# Substitutions in a nanobody designed against CyaY

The target was the iron-sulfur cluster assembly protein CyaY from Gammaproteobacteria.

Target sequence: MNEARFHDLVDALQQQVEDAFDDSDLDLDLENAGGVLTVRFENGSQLILSRQAPLRQLWVAAKSGGFHFDYDEASGLWRHDGSQEPLGALLNRATLEQGGEDVEFPGL

Starting nanobody, numbered sequentially along the chain: EVQLVESGGGLVQPGGSLTLSCAASGFTDTVYYTAWYRQAPGKKRELVAGIESNGEKYYMDSVKGRFTISRDNAKNSVYLQMNSLRAEDTAVYYCARIDFDLGRDIVLLHWGQGTLVTVSS

Computed backbone of the complex, before any changes:
Amino acid sequence: MNEARFHDLVDALQQQVEDAFDDSDLDLDLENAGGVLTVRFENGSQLILSRQAPLRQLWVAAKSGGFHFDYDEASGLWRHDGSQEPLGALLNRATLEQGGEDVEFPGL
Amino acid sequence: EVQLVESGGGLVQPGGSLTLSCAASGFTDTVYYTAWYRQAPGKKRELVAGIESNGEKYYMDSVKGRFTISRDNAKNSVYLQMNSLRAEDTAVYYCARIDFDLGRDIVLLHWGQGTLVTVSS
């Protein structure tokens, strides 16, 4: 995958995450600074989605730790590089743990 | 409250060197990640180099072999040694740190104010 396509895919996933949070009942702040998406929950805790272009990886920092995701062309999903768990599953658990709400992330 | 202060930016000619420093004040119990990002005008903010709590280091391909990230725990500081600088390295460089605040049981991202590096003849 070339770098331009990688950035397009990450931009798309970040928009999907923002849309899911905008549709939720959560009182939170979203900031996208230079392609780094920060979700700040009401208690001040944060969920961070950044990109590692050299590795073609999405990096997610959550309370439970740091996770690297590869884009899987076959499924069209971002998958954890160790467990192969879809990104949406991690985001769901992190949002429940840090934000207190069960939020679905369609297509992730 | 953690505050990050970058220093060492400036004007340098192609092929030159600079050392960026990021000093942290305030204490948290756990640092997950410290990194240098950069943002050129009209571009995305991109990871340049990072160092995880276990010491594992990452570099973007275009700086690999030219830039070195290091940390000095005694000074609560992280450094970016930049050698063989090129015009495309011109950007505002930001220090970023992800902490776990045990007292509040939350994750926090901190950004520094940025330091400008200009590589020009």

All structures and effects on binding described here were computed, not measured.

Step 1. The nanobody received E56K in CDR2 and I98V in CDR3. E56 had no steady contact with CyaY, while I98 lay against target strand residues W59 and A61. Predicted affinity increased, and this variant became the parent sequence. K56 only grazed the target's L55, and V98 packed against its I48 and W59. Binder Y32 and Y58 gained packing, binder E46 lost a like-charge pairing with target E3, and binder K44 and L47 lost contact with target D11 and Q52. The smaller valine may have let the surfaces settle differently, but neither substitution can be credited alone.

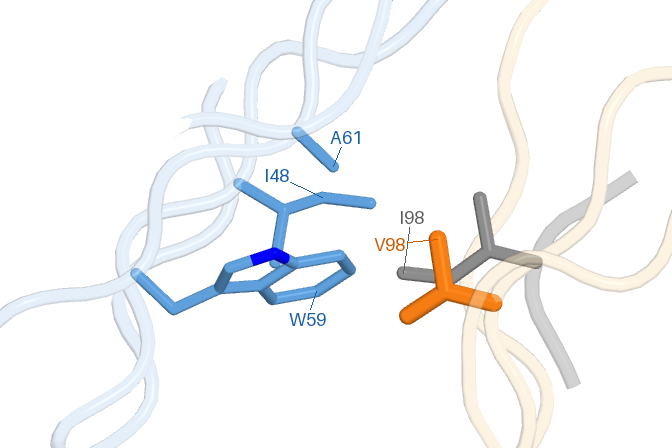
I98V, with the old side chain gray, the new one orange, and target I48, W59 and A61 blue. Throughout, dashed lines are the polar contacts of just the one model drawn; some don't hold up in repeat predictions, and the text doesn't count them.

Step 2. V107L lengthened a CDR3 residue that touched target K63 and hydrogen-bonded through its backbone to target S45 and Q46. The modelled interface deteriorated sharply. No reliable bound arrangement emerged, suggesting that a backbone held so close to the target strand left little room for leucine.

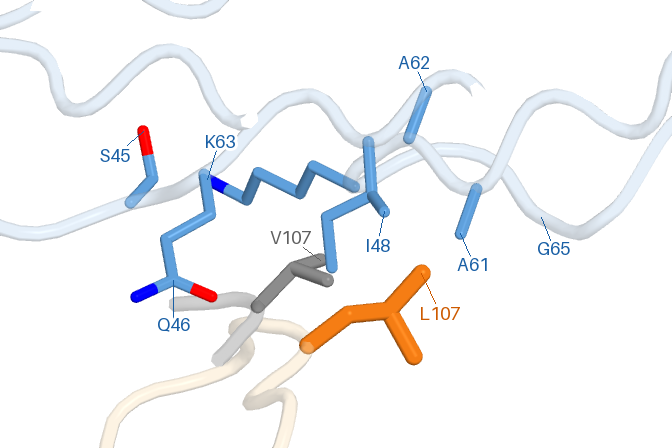
V107L among target residues including S45, Q46 and K63.

Step 3. In CDR1, Y32V replaced a tyrosine resting on target W59, A61 and G65. The substitution was expected to reduce affinity. Valine made no lasting contact, although binder L47 regained target Q52. The short side chain probably could not reach the patch that tyrosine had covered.

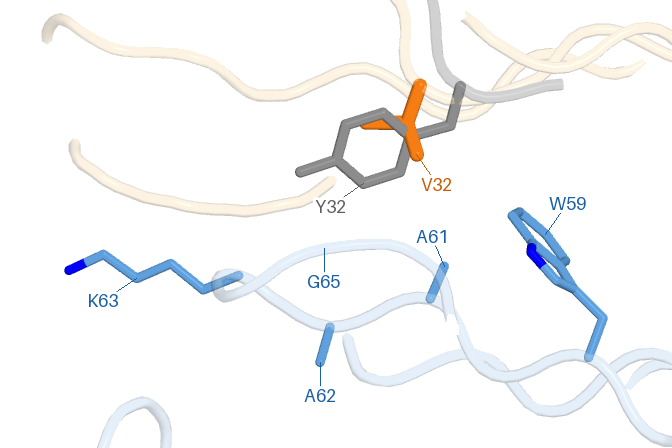
Y32V near target W59, A61 and G65.

Step 4. Y58W enlarged the CDR2 ring that lay against target Q52 and L55. By the model, the variant was less likely to bind. Tryptophan kept the same partners, and binder V107 gained packing on target A62, so the contacts did not explain the decline.

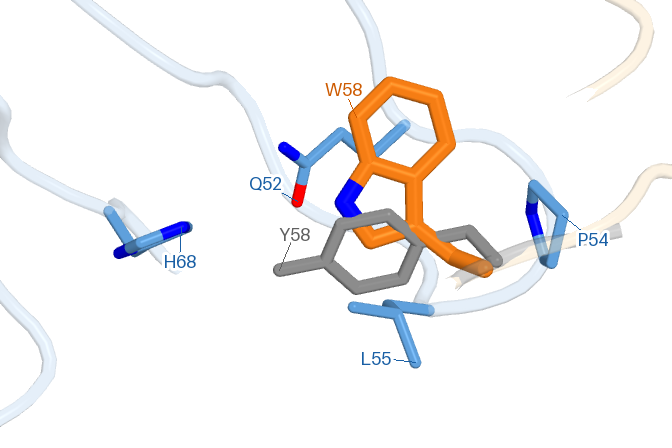
Y58W beside target Q52, P54, L55 and H68.

Step 5. L109D changed a CDR3 leucine whose side chain met target I48 and whose backbone hydrogen-bonded to target Q46. Predicted affinity decreased greatly, and the nanobody could not be placed with confidence. A likely cause was the cost of stripping water from a charged aspartate to set it against a nonpolar isoleucine.

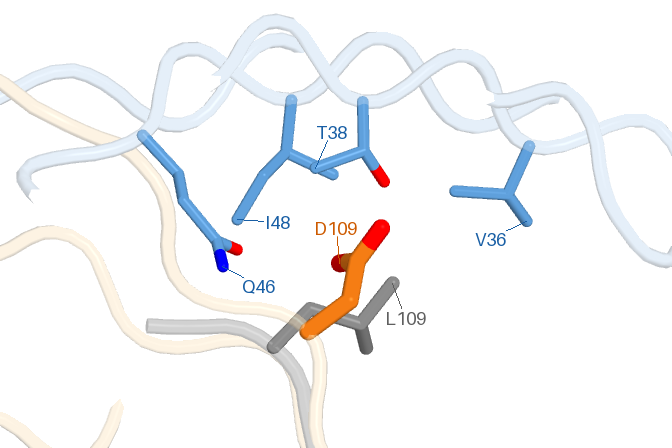
L109D overlaid on the parent's pose, with target V36, T38, Q46 and I48.

Step 6. Y33Q put glutamine in place of a CDR1 tyrosine that leaned on target W59. This was expected to reduce affinity severely. The prediction gave no dependable complex, perhaps because a flexible, polar amide could not replace the broad face that an aromatic ring offers to tryptophan.

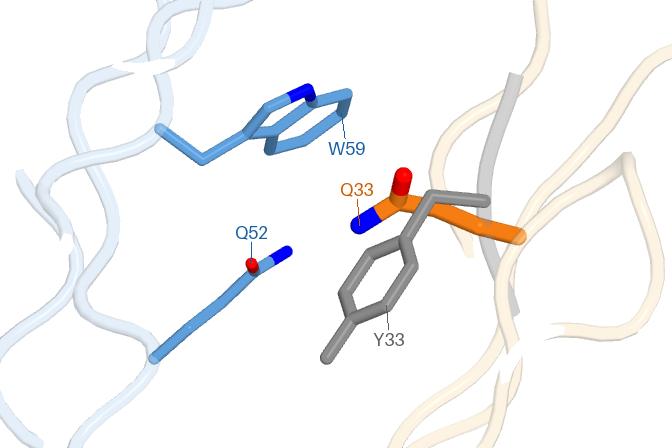
Y33Q with target Q52 and W59.

Step 7. L102T altered a CDR3 residue with no stable target contact. The modelled interface improved, and the substitution joined the parent sequence. Threonine found no steady partner either, leaving the gain unexplained by contacts. A smaller, more polar residue may simply have suited this part of the loop.

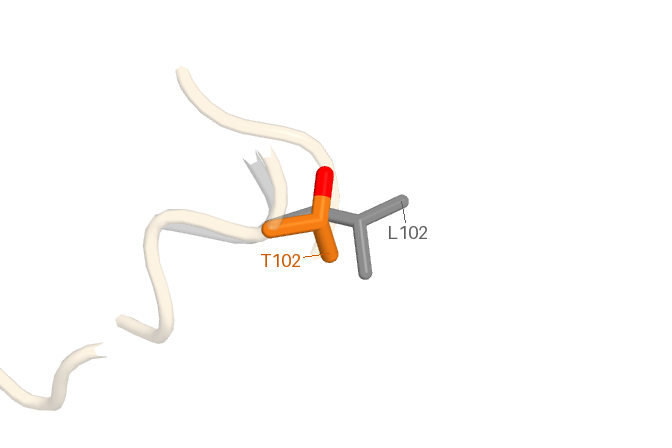
L102T, with no target residue close enough to draw.

Step 8. I106T introduced a hydroxyl where a CDR3 isoleucine had covered target G44 and S45. A large decrease in predicted affinity followed. Threonine still touched S45 and hydrogen-bonded to the backbone of target Q46. Binder V107 gained packing but lost its hydrogen bond to S45, while binder Y32 lost target A61 and A62. The new polar contact may have pulled the loop out of its preferred alignment.

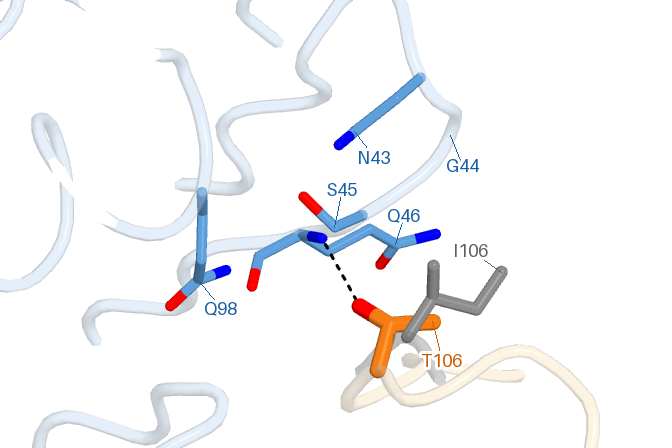
I106T alongside target N43, G44, S45 and Q46.

Step 9. Y32L and Y58D were made together. Y32 had packed against target W59, A61 and G65 and hydrogen-bonded to the backbone of A62 and K63, while Y58 had touched target Q52 and L55. The pair was far less likely to bind, by the model. Neither new residue held a contact, and binder V98 lost target I48. Framework contacts appeared, including a salt bridge from binder K44 to target D11, but apparently could not compensate for the missing rings.

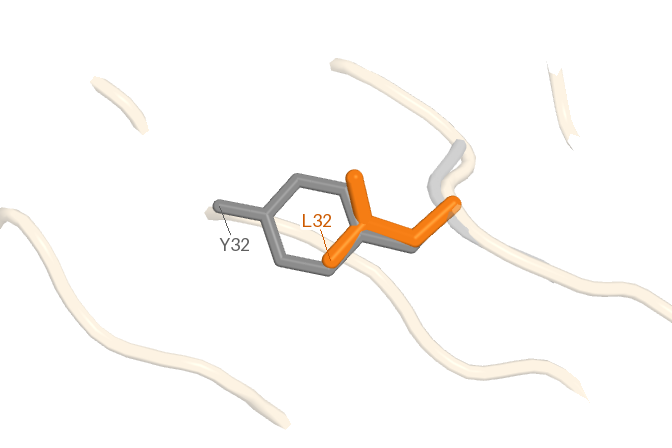
Y32L, with the old binder overlaid on the new pose and no target residue close enough to draw.

Step 10. Y58N was combined with I106L, changing the binder residues that met target Q52 and L55, and G44 and S45, respectively. The modelled interface deteriorated markedly. N58 only brushed Q52, whereas L106 kept the old partners and added target N43. Binder Y32 lost its hydrogen bond to target A62, and binder L108 came away from target Q46. Losing the ring was a plausible cause, though leucine's different branching could also have contributed.

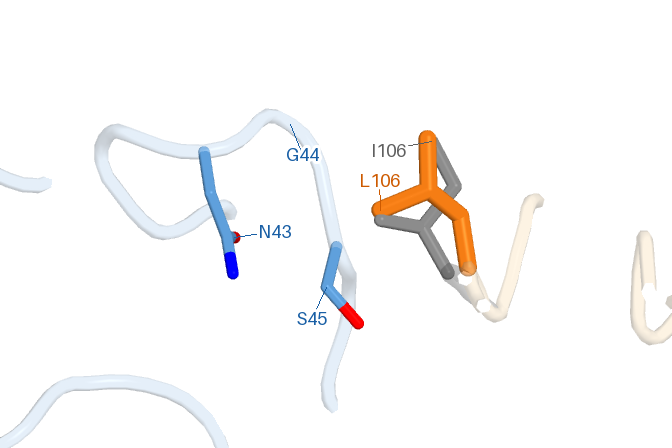
I106L next to target N43, G44 and S45.

Step 11. Y32T exchanged the tyrosine spanning target W59, A61, G65 and the A62 and K63 backbone for a smaller hydroxyl-bearing residue. Predicted affinity decreased. Threonine had no steady contact, and binder L47 again met target Q52. As with valine, the side chain was probably too short, even though it could form hydrogen bonds.

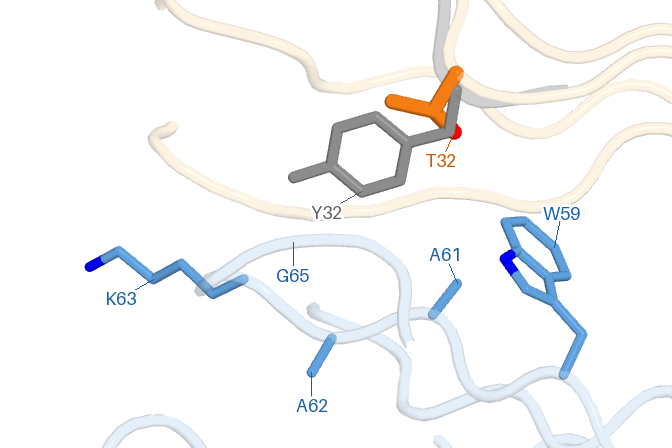
Y32T with target W59, A61, A62, K63 and G65.

Step 12. V107N placed an amide at the CDR3 position that lay against target K63 and was backbone-bonded to target S45 and Q46. The model made binding much less likely and yielded no trustworthy pose. Taken with the leucine result, this suggested that the site needed a side chain both compact and nonpolar, perhaps also favoring valine's preference for an extended backbone.

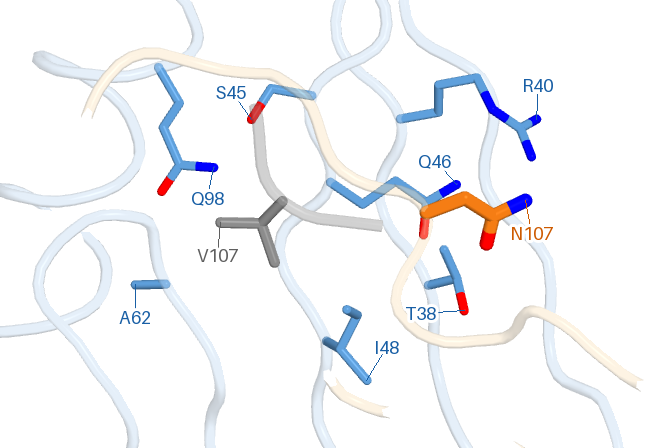
V107N overlaid on the parent's pose, near target S45, Q46, I48 and A62.

Step 13. I106G removed the binder side chain that covered target G44 and S45. The change was expected to reduce affinity. Glycine made only glancing contact with target K63. Binder Y32 shifted from target W59, A62 and G65 toward G66 and H68, and binder Y33 gained a hydrogen bond to target S50. Since glycine cost less than threonine had, lost bulk alone seemed unable to explain both results.

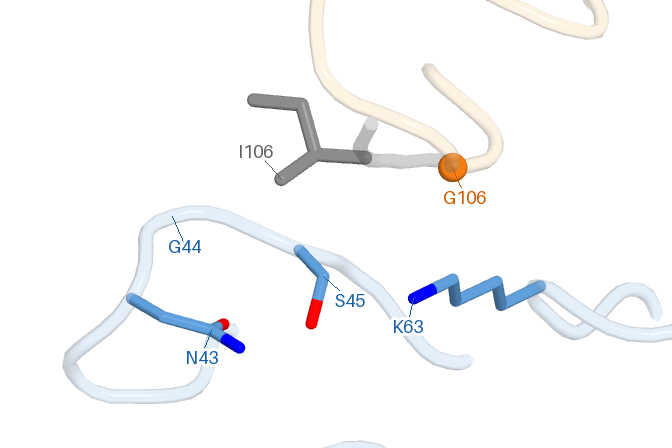
I106G with target N43, G44, S45 and K63.

Step 14. Y33R swapped the CDR1 ring on target W59 for a long, positively charged side chain. Predicted affinity decreased steeply, and no convincing complex was found. Arginine can stack on tryptophan, but here it fared like glutamine, which pointed to a need for tyrosine's rigid ring.

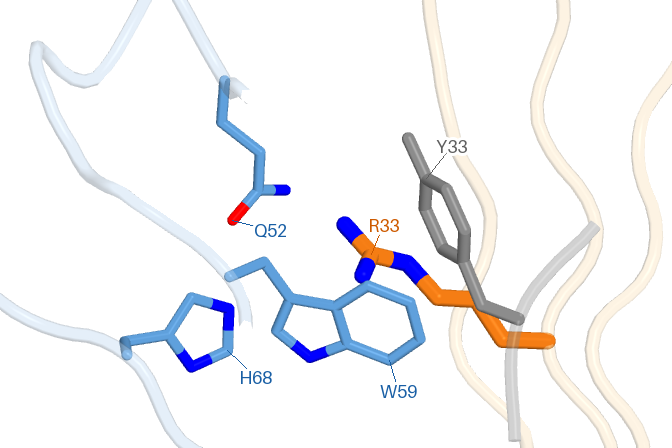
Y33R near target Q52, W59 and H68.

Step 15. D29G removed an acidic CDR1 side chain that had no persistent contact with CyaY. The substitution was expected to enhance affinity and was carried into the parent sequence. Glycine also lacked a steady partner, so the contacts offered no explanation. Its backbone freedom might have helped the loop present nearby Y32 and Y33.

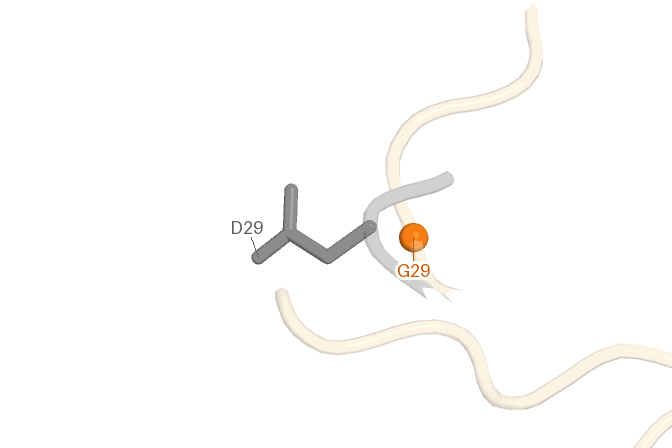
D29G, with no target residue within drawing distance.

Step 16. D105Y replaced the CDR3 aspartate that formed a salt bridge with target K63. The modelled interface deteriorated. Tyrosine packed against K63 and hydrogen-bonded to it through the binder backbone, while binder Y37 gained a hydrogen bond to target S50. Accommodating a bulky ring may have cost more than these contacts returned.

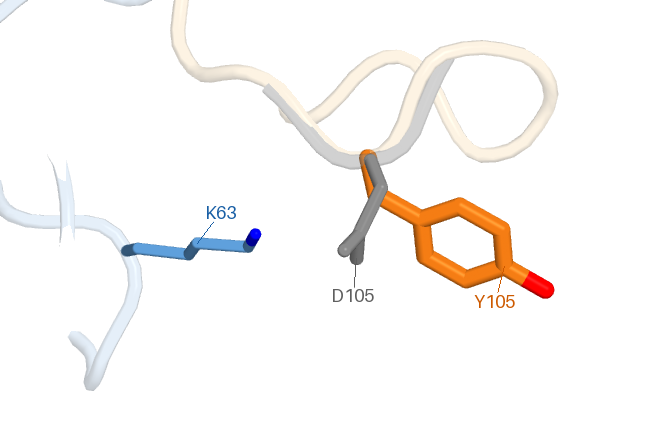
D105Y beside target K63.

Step 17. Y32F removed only the hydroxyl from the tyrosine that covered target W59, A61 and G65 and hydrogen-bonded to the A62 and K63 backbone. By the model, binding became far less likely. Phenylalanine retained only W59, suggesting that the hydroxyl had anchored the ring. An unanchored ring may have been harder to accommodate than the small valine or threonine, which both cost less.

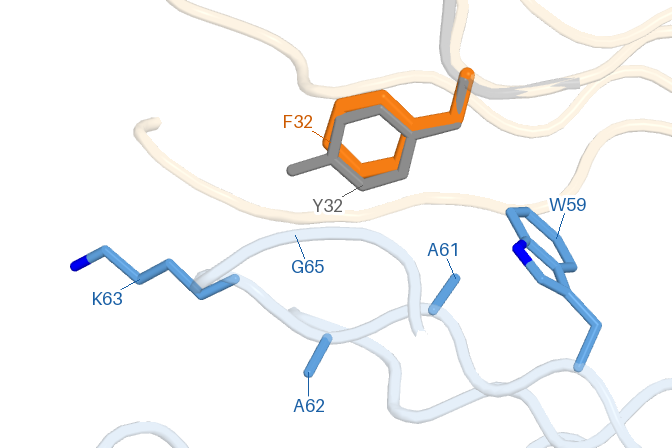
Y32F among target W59, A61, A62, K63 and G65.

Step 18. D105G deleted the binder side chain salt-bridged to target K63. Predicted affinity was essentially unchanged, and the parent sequence kept its aspartate. Glycine scarcely reached K63, implying that the salt bridge contributed little overall and that tyrosine's bulk had mattered more than the lost charge.

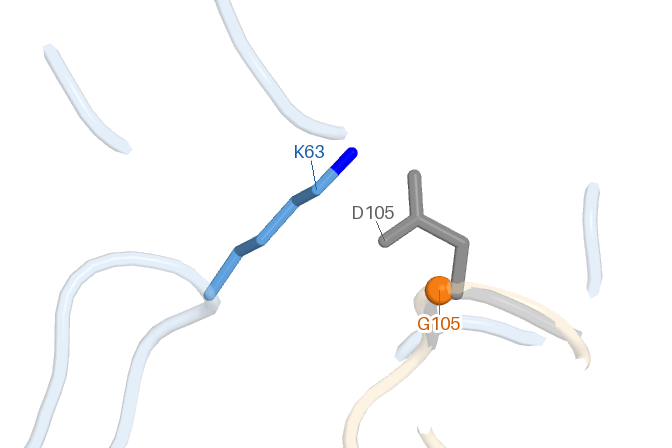
D105G with target K63.

Step 19. Y58E and Y59F changed neighboring CDR2 residues. In the current parent sequence, Y58 packed against and hydrogen-bonded to target Q52, while Y59 only skimmed target P54. The modelled interface deteriorated greatly. Both replacements preserved those contacts, so the cause remained unclear. A negative charge at position 58 may have been unfavorable, but its effect was not isolated.

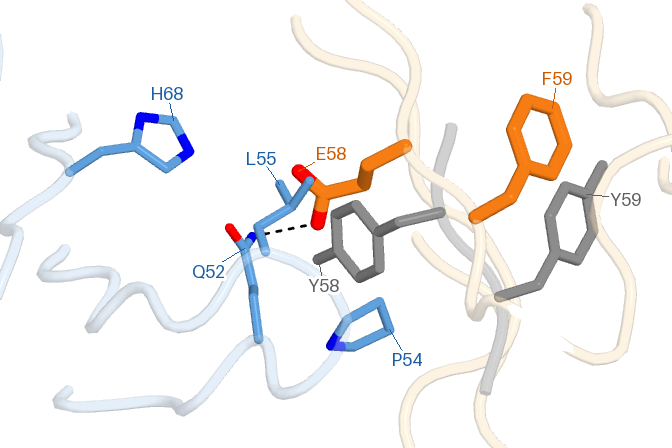
Y58E and Y59F near target Q52, P54, L55 and H68.

The best design was the parent sequence from step 15, carrying D29G, E56K, I98V and L102T. Its predicted affinity was far higher than that of the starting nanobody, and its interface was modelled with confidence.

Final sequence: EVQLVESGGGLVQPGGSLTLSCAASGFTGTVYYTAWYRQAPGKKRELVAGIESNGKKYYMDSVKGRFTISRDNAKNSVYLQMNSLRAEDTAVYYCARVDFDTGRDIVLLHWGQGTLVTVSS

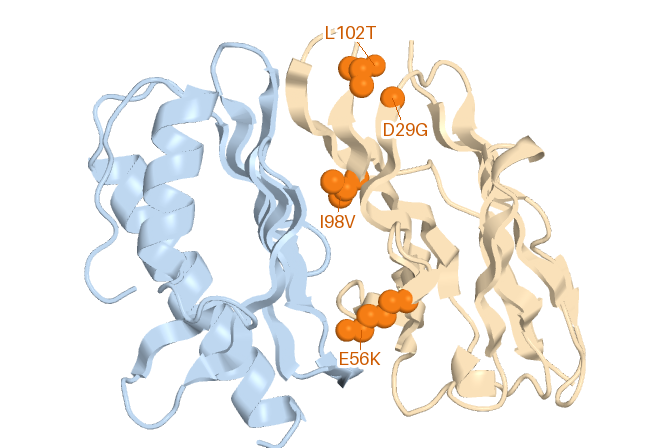
The final complex, with CyaY pale blue, the nanobody pale orange, and side chains that differ from the start as orange spheres.

Overall, the predictions favored a binder that laid CDR3 along CyaY's strands, with backbone hydrogen bonds from V107 and L109 to target S45 and Q46. The side chains there were closely fitted and nonpolar: isoleucine at 106, compact valine at 107, and leucine at 109 against target I48. In CDR1, the preference was for tyrosine at 33 against target W59, and tyrosine at 32, apparently for both its ring and its hydroxyl. Tyrosine also fared best at binder position 58, facing target Q52. Valine at 98 fitted against target I48 and W59, although its predicted benefit was never separated from E56K.

The predictions disfavored polar replacements at binder positions 106, 107 and 109, extra bulk at 58, 105 and 107, and every tested replacement of Y32 or Y33. There was more latitude outside this core: position 105 tolerated glycine, and the models favored glycine at 29 and threonine at 102, neither of which steadily touched the target.